Engineer: The target is D-ribose pyranase from Proteus mirabilis, and the binder is a nanobody.

Target sequence: MKKGVLLNSSISSVIARLGHTDKITIADAGLPIPSSVERIDLALTQGIPDFMSVLQTITHEMQVEAVMLAIEIKNINPLLFSEITRYLHLLEQQQKKPIEIIYVTHEEFKTQLPDNKAVIRTGECSPYANIVLFSGVTF

Starting nanobody: QLQLVESGGGLVQAGGSLRLSCTASGSTYRMGWFRQGPGKEREFVAVINVYSGSTYYVDSVKGRFTISRDNAKNTLYLQMNSLKSEDTAVYYCAALAYVGGEWYNYWGKGTRVTVSS

This is the structural model for those sequences.
Amino acid sequence: MKKGVLLNSSISSVIARLGHTDKITIADAGLPIPSSVERIDLALTQGIPDFMSVLQTITHEMQVEAVMLAIEIKNINPLLFSEITRYLHLLEQQQKKPIEIIYVTHEEFKTQLPDNKAVIRTGECSPYANIVLFSGVTF
Amino acid sequence: QLQLVESGGGLVQAGGSLRLSCTASGSTYRMGWFRQGPGKEREFVAVINVYSGSTYYVDSVKGRFTISRDNAKNTLYLQMNSLKSEDTAVYYCAALAYVGGEWYNYWGKGTRVTVSS
């Protein structure tokens, strides 16, 4: 079996194929996912798996140079926003490279989804719980 | 409307402990604590996901503070151990809730914690 924490085969395959600046999205249970992009549906029931667990597991295997968040998360879901930003600080330290945070409107967020290599759907049932991860290089 | 009522603040010597409580009048999706020290901006302290039970803490309190929740009572707790003078602040409960078809983040009035040397 795999020795690392990421066991999901579909996610592992996507991460292994990422090139510099390719992107993937981790989504709440409600985000509309276009039919043209690979959907990796992890949602079992409300809250399972939660957004932060999926984010942490994926970023264990993926180098991240930038992320995108909907600006609406700051006011509507400030607790999750705080969790995400504090985790990104930790991830920067672990990677020893900065992570740029890009804010867009939720509508702009949705328009870029077809350009992602995959959208990973979580069981997170709270508003604006979506993040785009931009692939960086380890070198 | 969701009501959040905090309690448990007070004066304590450095190295001591306090337990904060926050009772919500209805269902919540995510609950947590922020704090505001003298002359400082409000900062995140800890959060618990009501569904998954996952918790997260700001680095300065890891290993000293424990967030927990009693689902039956709709009550959030913050156990604060090994308190330091820099923990002196007003502690605010926050909760994300879906009320009347809309998402809102609700804030408590705050409870004061003073850590003396």

What does the site look like?

Analyst: It centres on a helical stretch of the target, with hydrophobic P78, L79 and L80 followed by S82, E83 and R86. Loops contribute Q46, D50 and the segment from E124 to P127. Numbering is sequential along each chain and follows no antibody scheme. All structures and binding changes here are computational predictions, not observations.

Engineer: The first round is V99G, at a binder valine with no steady target contact. Does this variant bind less well than our reference, the starting design?

Analyst: No, it is predicted to bind about as well, and the reference stays. The glycine makes no steady contact either, so this side chain seems to matter little.

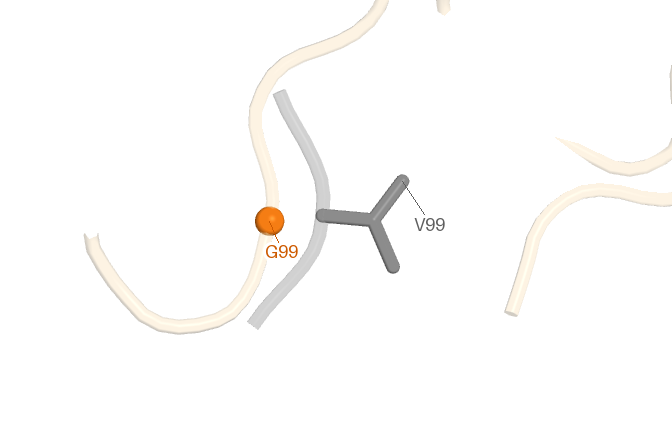
V99G, with no target residue near enough to draw; close-ups show old side chains in gray, new ones in orange and target residues in blue. Each close-up shows one of several predicted models, with close polar atoms joined by dashes; the text follows the consensus of the predictions, so the two can differ.

Engineer: Binder L96 only grazes target I76, N77, L79, S126 and P127. Does L96F strengthen or weaken the complex?

Analyst: It probably weakens it, by prediction. The ring rests against target I76, N77, P78 and P127, but binder A94 loses target L79. The extra bulk may disturb neighbouring packing.

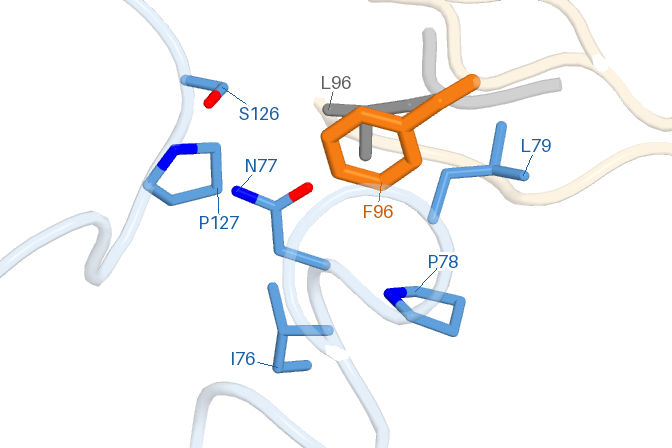
L96F among target I76, N77, P78, L79, S126 and P127.

Engineer: Neither V99 nor Y104 of the binder steadily touches the target. Claim: V99G/Y104K is a better binder than the reference. Agree or disagree?

Analyst: Agree, it is predicted to bind better and becomes the reference. Since V99G alone is neutral, Y104K seems responsible, by itself or with the glycine. Neither new residue makes steady contact, so the interface does not explain the gain.

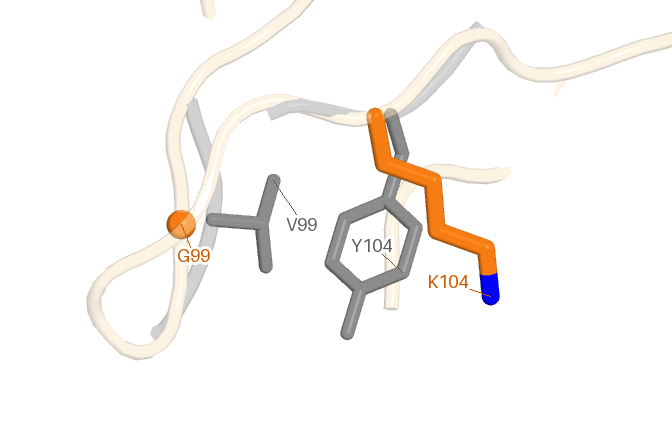
V99G/Y104K, with no target residue near enough to draw.

Engineer: Binder Y29 lies against target C125 and S126, hydrogen bonding to the C125 backbone. How does Y29H affect the bound state?

Analyst: The modelled bound state is stabilised, and Y29H is carried forward. Histidine keeps the same contacts, while binder D59 loses a salt bridge to target R86. The smaller ring may suit this loop better, though the contacts give no clear reason.

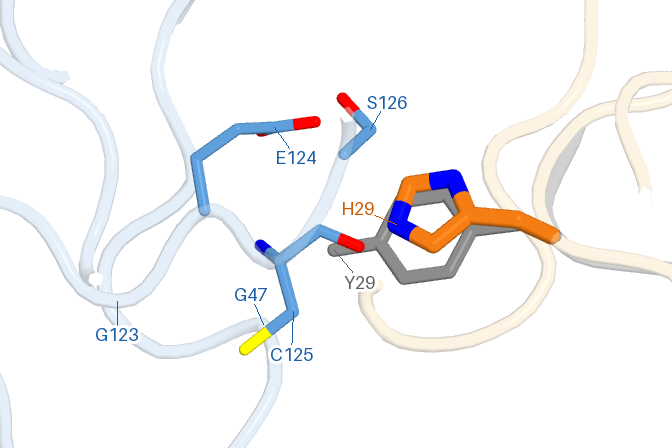
Y29H beside target E124, C125 and S126.

Engineer: Binder R30 forms salt bridges with target E83 and E124, hydrogen bonds to S126 and lies along L79 and L80. Is R30Y harmful or helpful?

Analyst: Harmful, the prediction suggests. Tyrosine keeps the leucine contacts and hydrogen bonds to E124, but the salt bridges and the S126 bond go. In this reference, a neutral ring seems a poorer partner for the acidic patch.

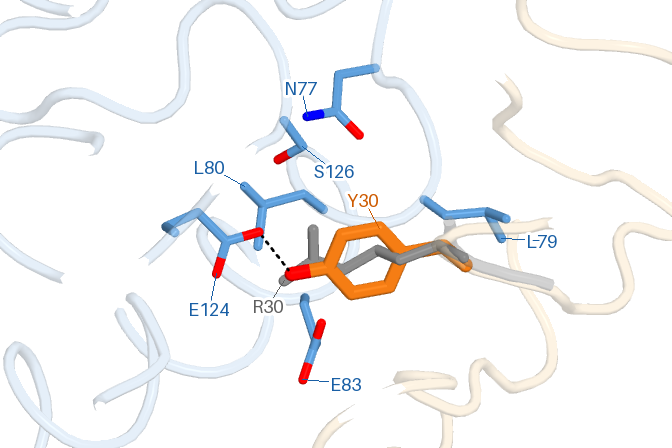
R30Y with target L79, L80, E83, E124 and S126.

Engineer: R30Y/N49S replaces that same arginine along with binder N49, which just brushes target D50 and E124. Is binding diminished?

Analyst: Yes, predicted binding is greatly diminished. Y30 meets target E124 and S126 but misses the leucines, S49 has no steady contact, and binder V47 loses target E83. Losing hydrophobic packing on top of charge pairing may explain why this fares worse than R30Y alone.

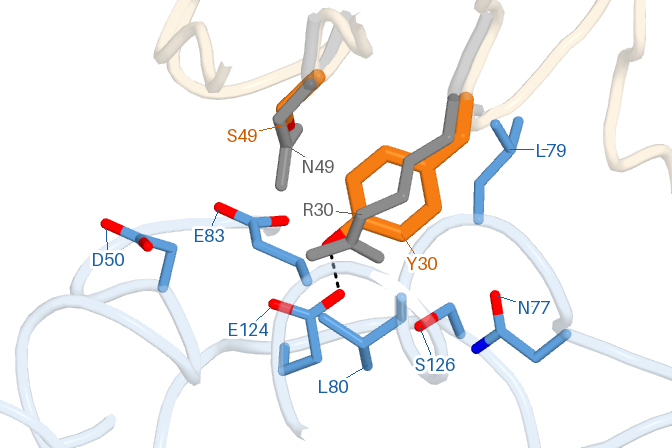
R30Y/N49S with target D50, L79, L80, E83, E124 and S126.

Engineer: Binder Y51 touches and hydrogen bonds to target Q46, while binder A94 sits against target L79. Does Y51L/A94W bind less well than the reference?

Analyst: Yes, far less well by prediction. No reliable arrangement of the complex emerges, so there are no new contacts to read. Tryptophan may crowd L79, and leucine cannot supply tyrosine's hydrogen bond, but their effects cannot be separated.

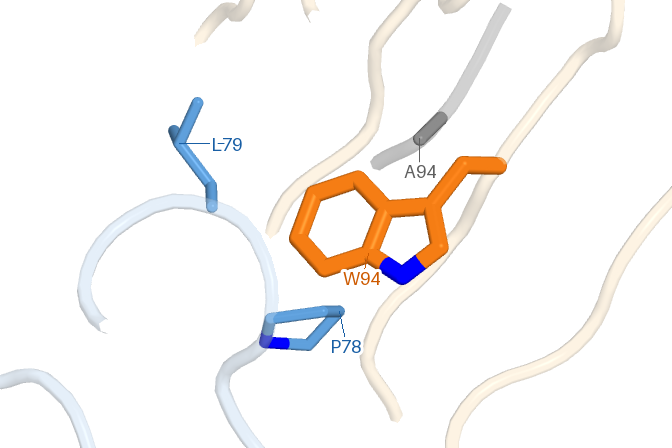
A94W beside target P78 and L79.

Engineer: Binder N105 rests on target P78. Does N105F strengthen or weaken the complex?

Analyst: It weakens the modelled complex. Phenylalanine reaches both P78 and L79, so the added hydrophobic contact does not pay off. The position may prefer a small polar side chain.

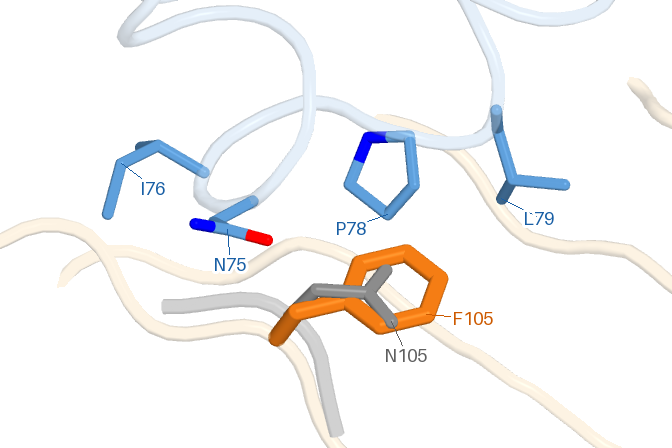
N105F near target I76, P78 and L79.

Engineer: Binder N49 skims target D50 and E124, and binder W103 leans on target P127. Claim: N49R/W103Y improves on the reference. Agree or disagree?

Analyst: Disagree; it is predicted to bind far worse. R49 forms a salt bridge with target E83 and Y103 meets C125, while binder R30 loses target L80 and S126. A second arginine may compete with R30, although the smaller ring at 103 could also be responsible.

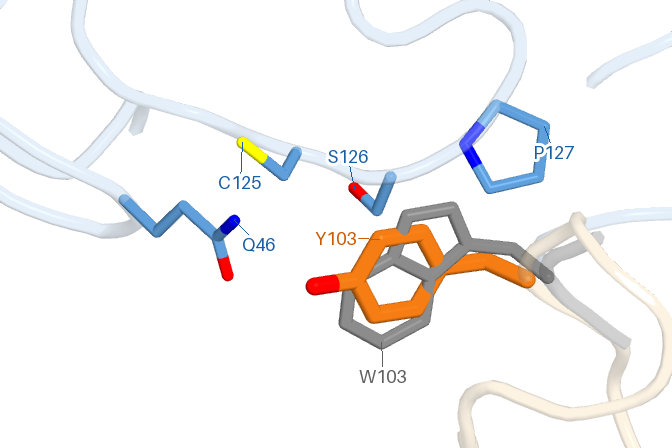
W103Y near target Q46, C125, S126 and P127, with the old binder laid onto the new pose.

Engineer: Binder V47 nestles against target L79 and E83. How would you characterise the impact of V47K on the bound state?

Analyst: It is strongly destabilised in the prediction, and the binder cannot be placed with confidence. Although E83 offers an opposite charge, burying a lysine beside L79 probably costs more than that pairing could return.

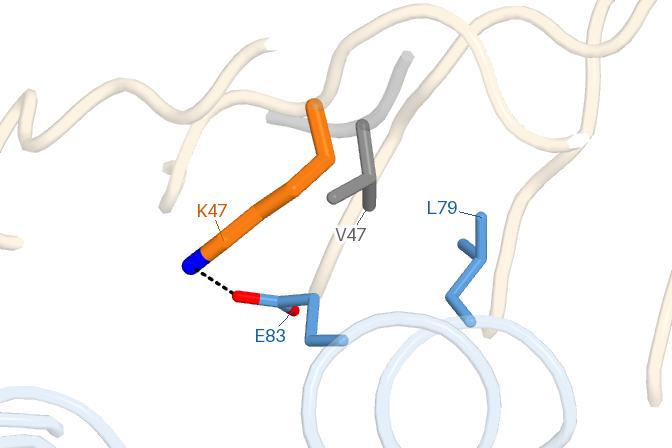
V47K beside target L79 and E83.

Engineer: Binder T28 has no steady contact, while H29 touches target C125 and S126 and bonds to the C125 backbone. Is T28A/H29Y harmful or helpful?

Analyst: Harmful, going by the prediction. A28 makes no steady contact, and tyrosine reproduces histidine's interactions. The result agrees with the earlier preference for histidine, though T28A may contribute.

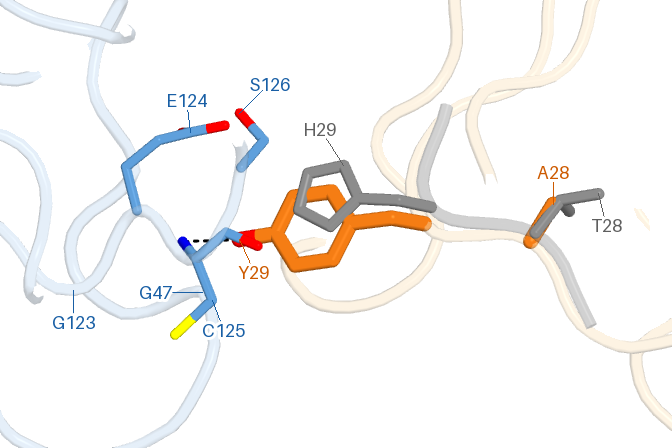
T28A/H29Y with target E124, C125 and S126.

Engineer: W103E replaces the binder tryptophan resting on target P127. Is binding diminished?

Analyst: Yes, computed binding is diminished. Glutamate only grazes target I76, C125 and P127, and binder R30 loses its bond to target S126. A carboxylate probably covers this loop less well than a broad aromatic ring.

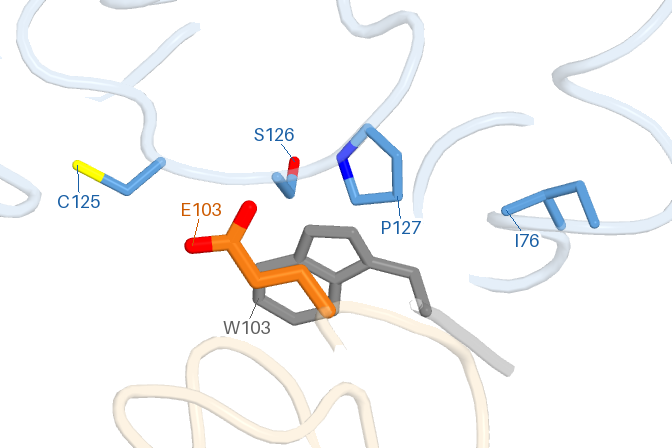
W103E near target I76, C125, S126 and P127.

Engineer: R30M removes the binder arginine that spans target L79, L80, E83, E124 and S126. Does this variant bind less well than the reference?

Analyst: Yes, it is expected to bind far less well. Methionine preserves the leucine contacts but none of the salt bridges or hydrogen bonding. Hydrophobic contact alone appears insufficient here.

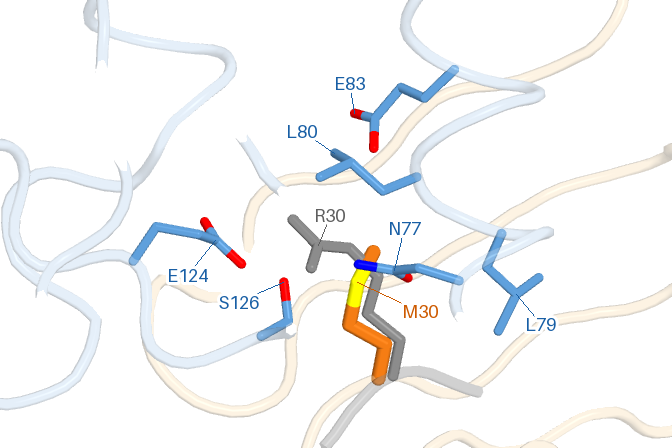
R30M with target L79, L80, E83, E124 and S126.

Engineer: N105Y replaces the binder asparagine lying on target P78. Does it strengthen or weaken the complex?

Analyst: It weakens the predicted complex. Tyrosine covers target N77, P78 and L79, hydrogen bonding to N77 and the L79 backbone. However, binder R30 loses its bond to target S126, and binder W103 leaves P127. As with phenylalanine, the ring makes more local contact, but its bulk may spoil the overall fit.

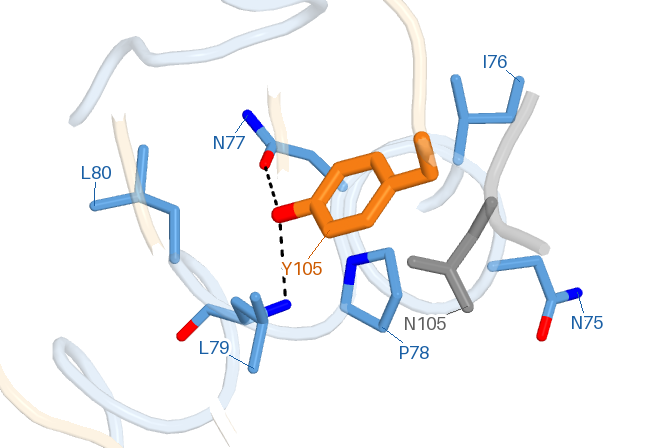
N105Y near target N77, P78 and L79.

Engineer: V47L changes the binder valine that touches target L79 and E83. Claim: this variant is a better binder than the reference. Agree or disagree?

Analyst: Agree, it is predicted to bind far better and becomes the reference. L47 lies against target S82 and E83. Binder R30 gains a salt bridge to target D50, and binder N49 touches and hydrogen bonds to E83. Meanwhile R30 loses its bond to target S126, and binder W103 leaves P127. The longer, still uncharged side chain seems to reseat the interface so that neighbouring polar groups pair better.

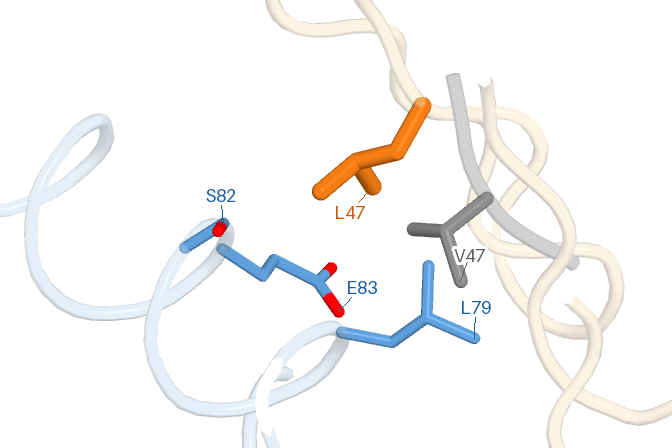
V47L beside target L79, S82 and E83.

Engineer: Binder A95 makes only glancing contact with target L79. What is the impact of A95D on the bound state?

Analyst: The modelled bound state is strongly destabilised. Aspartate also just skims L79, but binder R30 loses its salt bridge to target D50, and binder Y56 leaves target Y87 and L90. A charge in what may be a sheltered position could unsettle the surrounding structure.

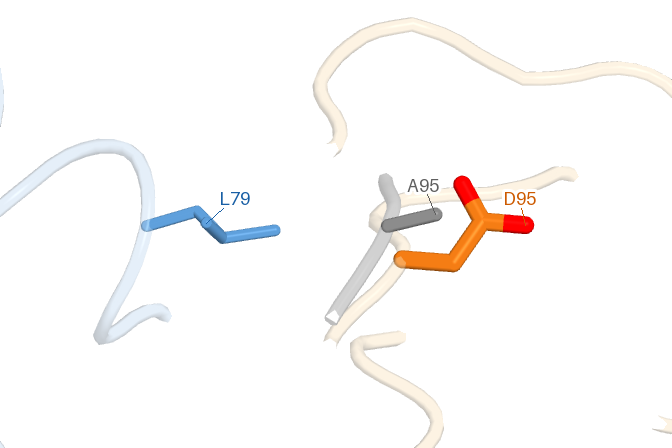
A95D beside target L79.

Engineer: Binder Y98 brushes target Q46. Binder N105 now lies against target N77, P78 and L79, hydrogen bonding to N77 and the L79 backbone. Is Y98N/N105V harmful or helpful?

Analyst: Very harmful, according to the prediction. N98 has no steady contact, V105 keeps only target P78, and binder R30 loses its pairing with target D50. Valine's side chain cannot make asparagine's hydrogen bonds, a plausible cause, although neither substitution is tested alone.

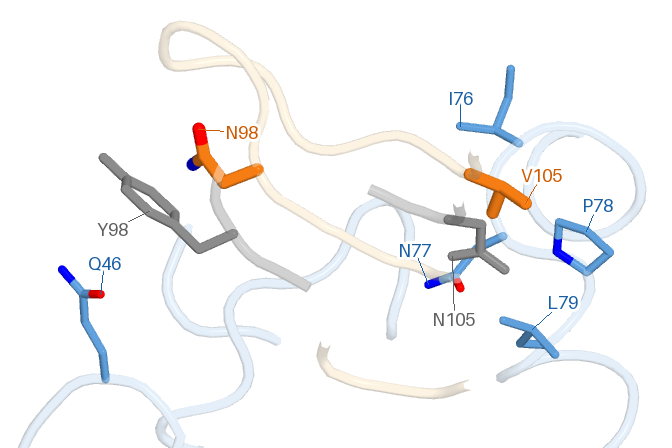
Y98N/N105V with target Q46, N77, P78 and L79.

Engineer: In this reference, binder R30 forms salt bridges with target D50, E83 and E124 and touches L80. Is binding diminished by R30Y here?

Analyst: No, predicted binding is about the same, and the reference keeps arginine. The binder shifts, and tyrosine lies against target L79, L80, E124 and S126, hydrogen bonding to E124. Binder H29 regains target C125 and S126. These contacts may offset the lost salt bridges. The same substitution is unfavourable in the earlier reference with V47, so its effect depends on its surroundings.

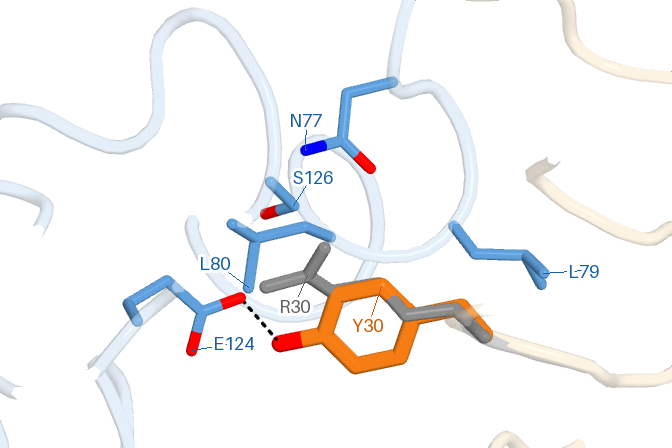
R30Y with target L79, L80, E124 and S126, with the old binder laid onto the new pose.

Engineer: Binder W103 now hydrogen bonds to target Q46 and rests on C125 and S126, while binder N105 holds target N77, P78 and L79. Does W103S/N105E bind less well than the reference?

Analyst: Yes, it is expected to bind less well. Serine touches target C125 and bonds to the backbone of C125 and S126, but loses Q46. Glutamate keeps asparagine's contacts apart from the N77 hydrogen bond, and binder R30 leaves target L80. Either the missing ring or the added charge could be responsible.

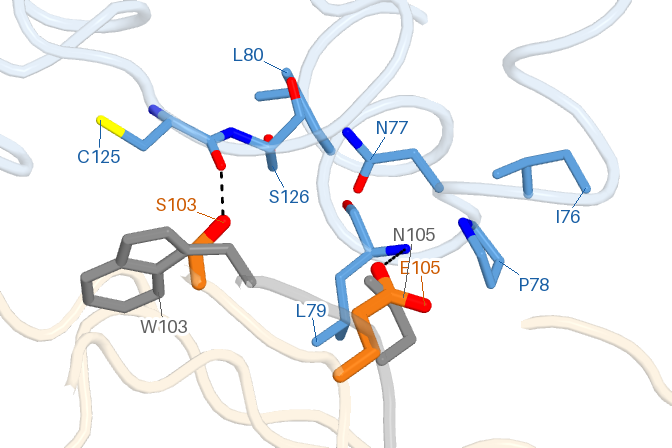
W103S/N105E with target N77, P78, L79, C125 and S126.

Engineer: Which design is best overall?

Analyst: The one carrying Y29H/V47L/V99G/Y104K. It is predicted to bind far better than the start, and its interface is modelled with confidence.

Final nanobody: QLQLVESGGGLVQAGGSLRLSCTASGSTHRMGWFRQGPGKEREFVALINVYSGSTYYVDSVKGRFTISRDNAKNTLYLQMNSLKSEDTAVYYCAALAYGGGEWKNYWGKGTRVTVSS

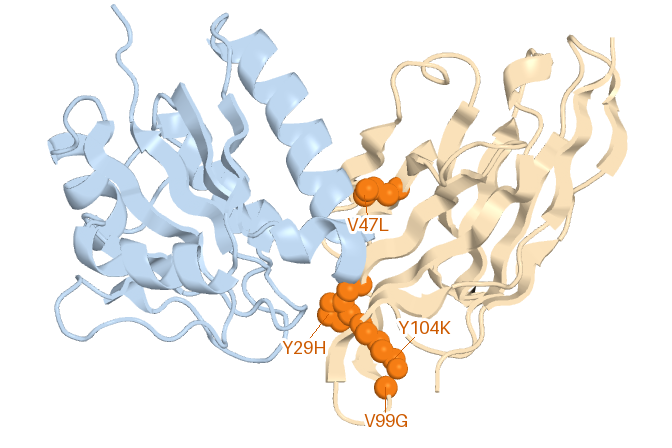
The whole final complex, with the target pale blue, the binder pale orange and the side chains that differ from the start as orange spheres.

Engineer: What does this target want from a binder?

Analyst: The predictions favour hydrophobic cover for the target's helical stretch: binder F34 and A94 against L79, F44 and Y56 around R86, and leucine at 47 against S82 and E83. For the target's acidic D50, E83 and E124, they favour binder R30, with N49 hydrogen bonding alongside. Tyrosine matches arginine at 30 only with L47 present. They also favour asparagine at binder position 105 beside target N77 to L79, and tryptophan at 103 over the target's C125 loop. Binder H29 and the G99/K104 pair help for reasons the contacts leave unclear.

They disfavour lysine at binder position 47, aspartate at 95, glutamate at 103, methionine at 30, and aromatic rings at 105 and probably 96. Extra contact at a single position does not by itself mean better predicted binding.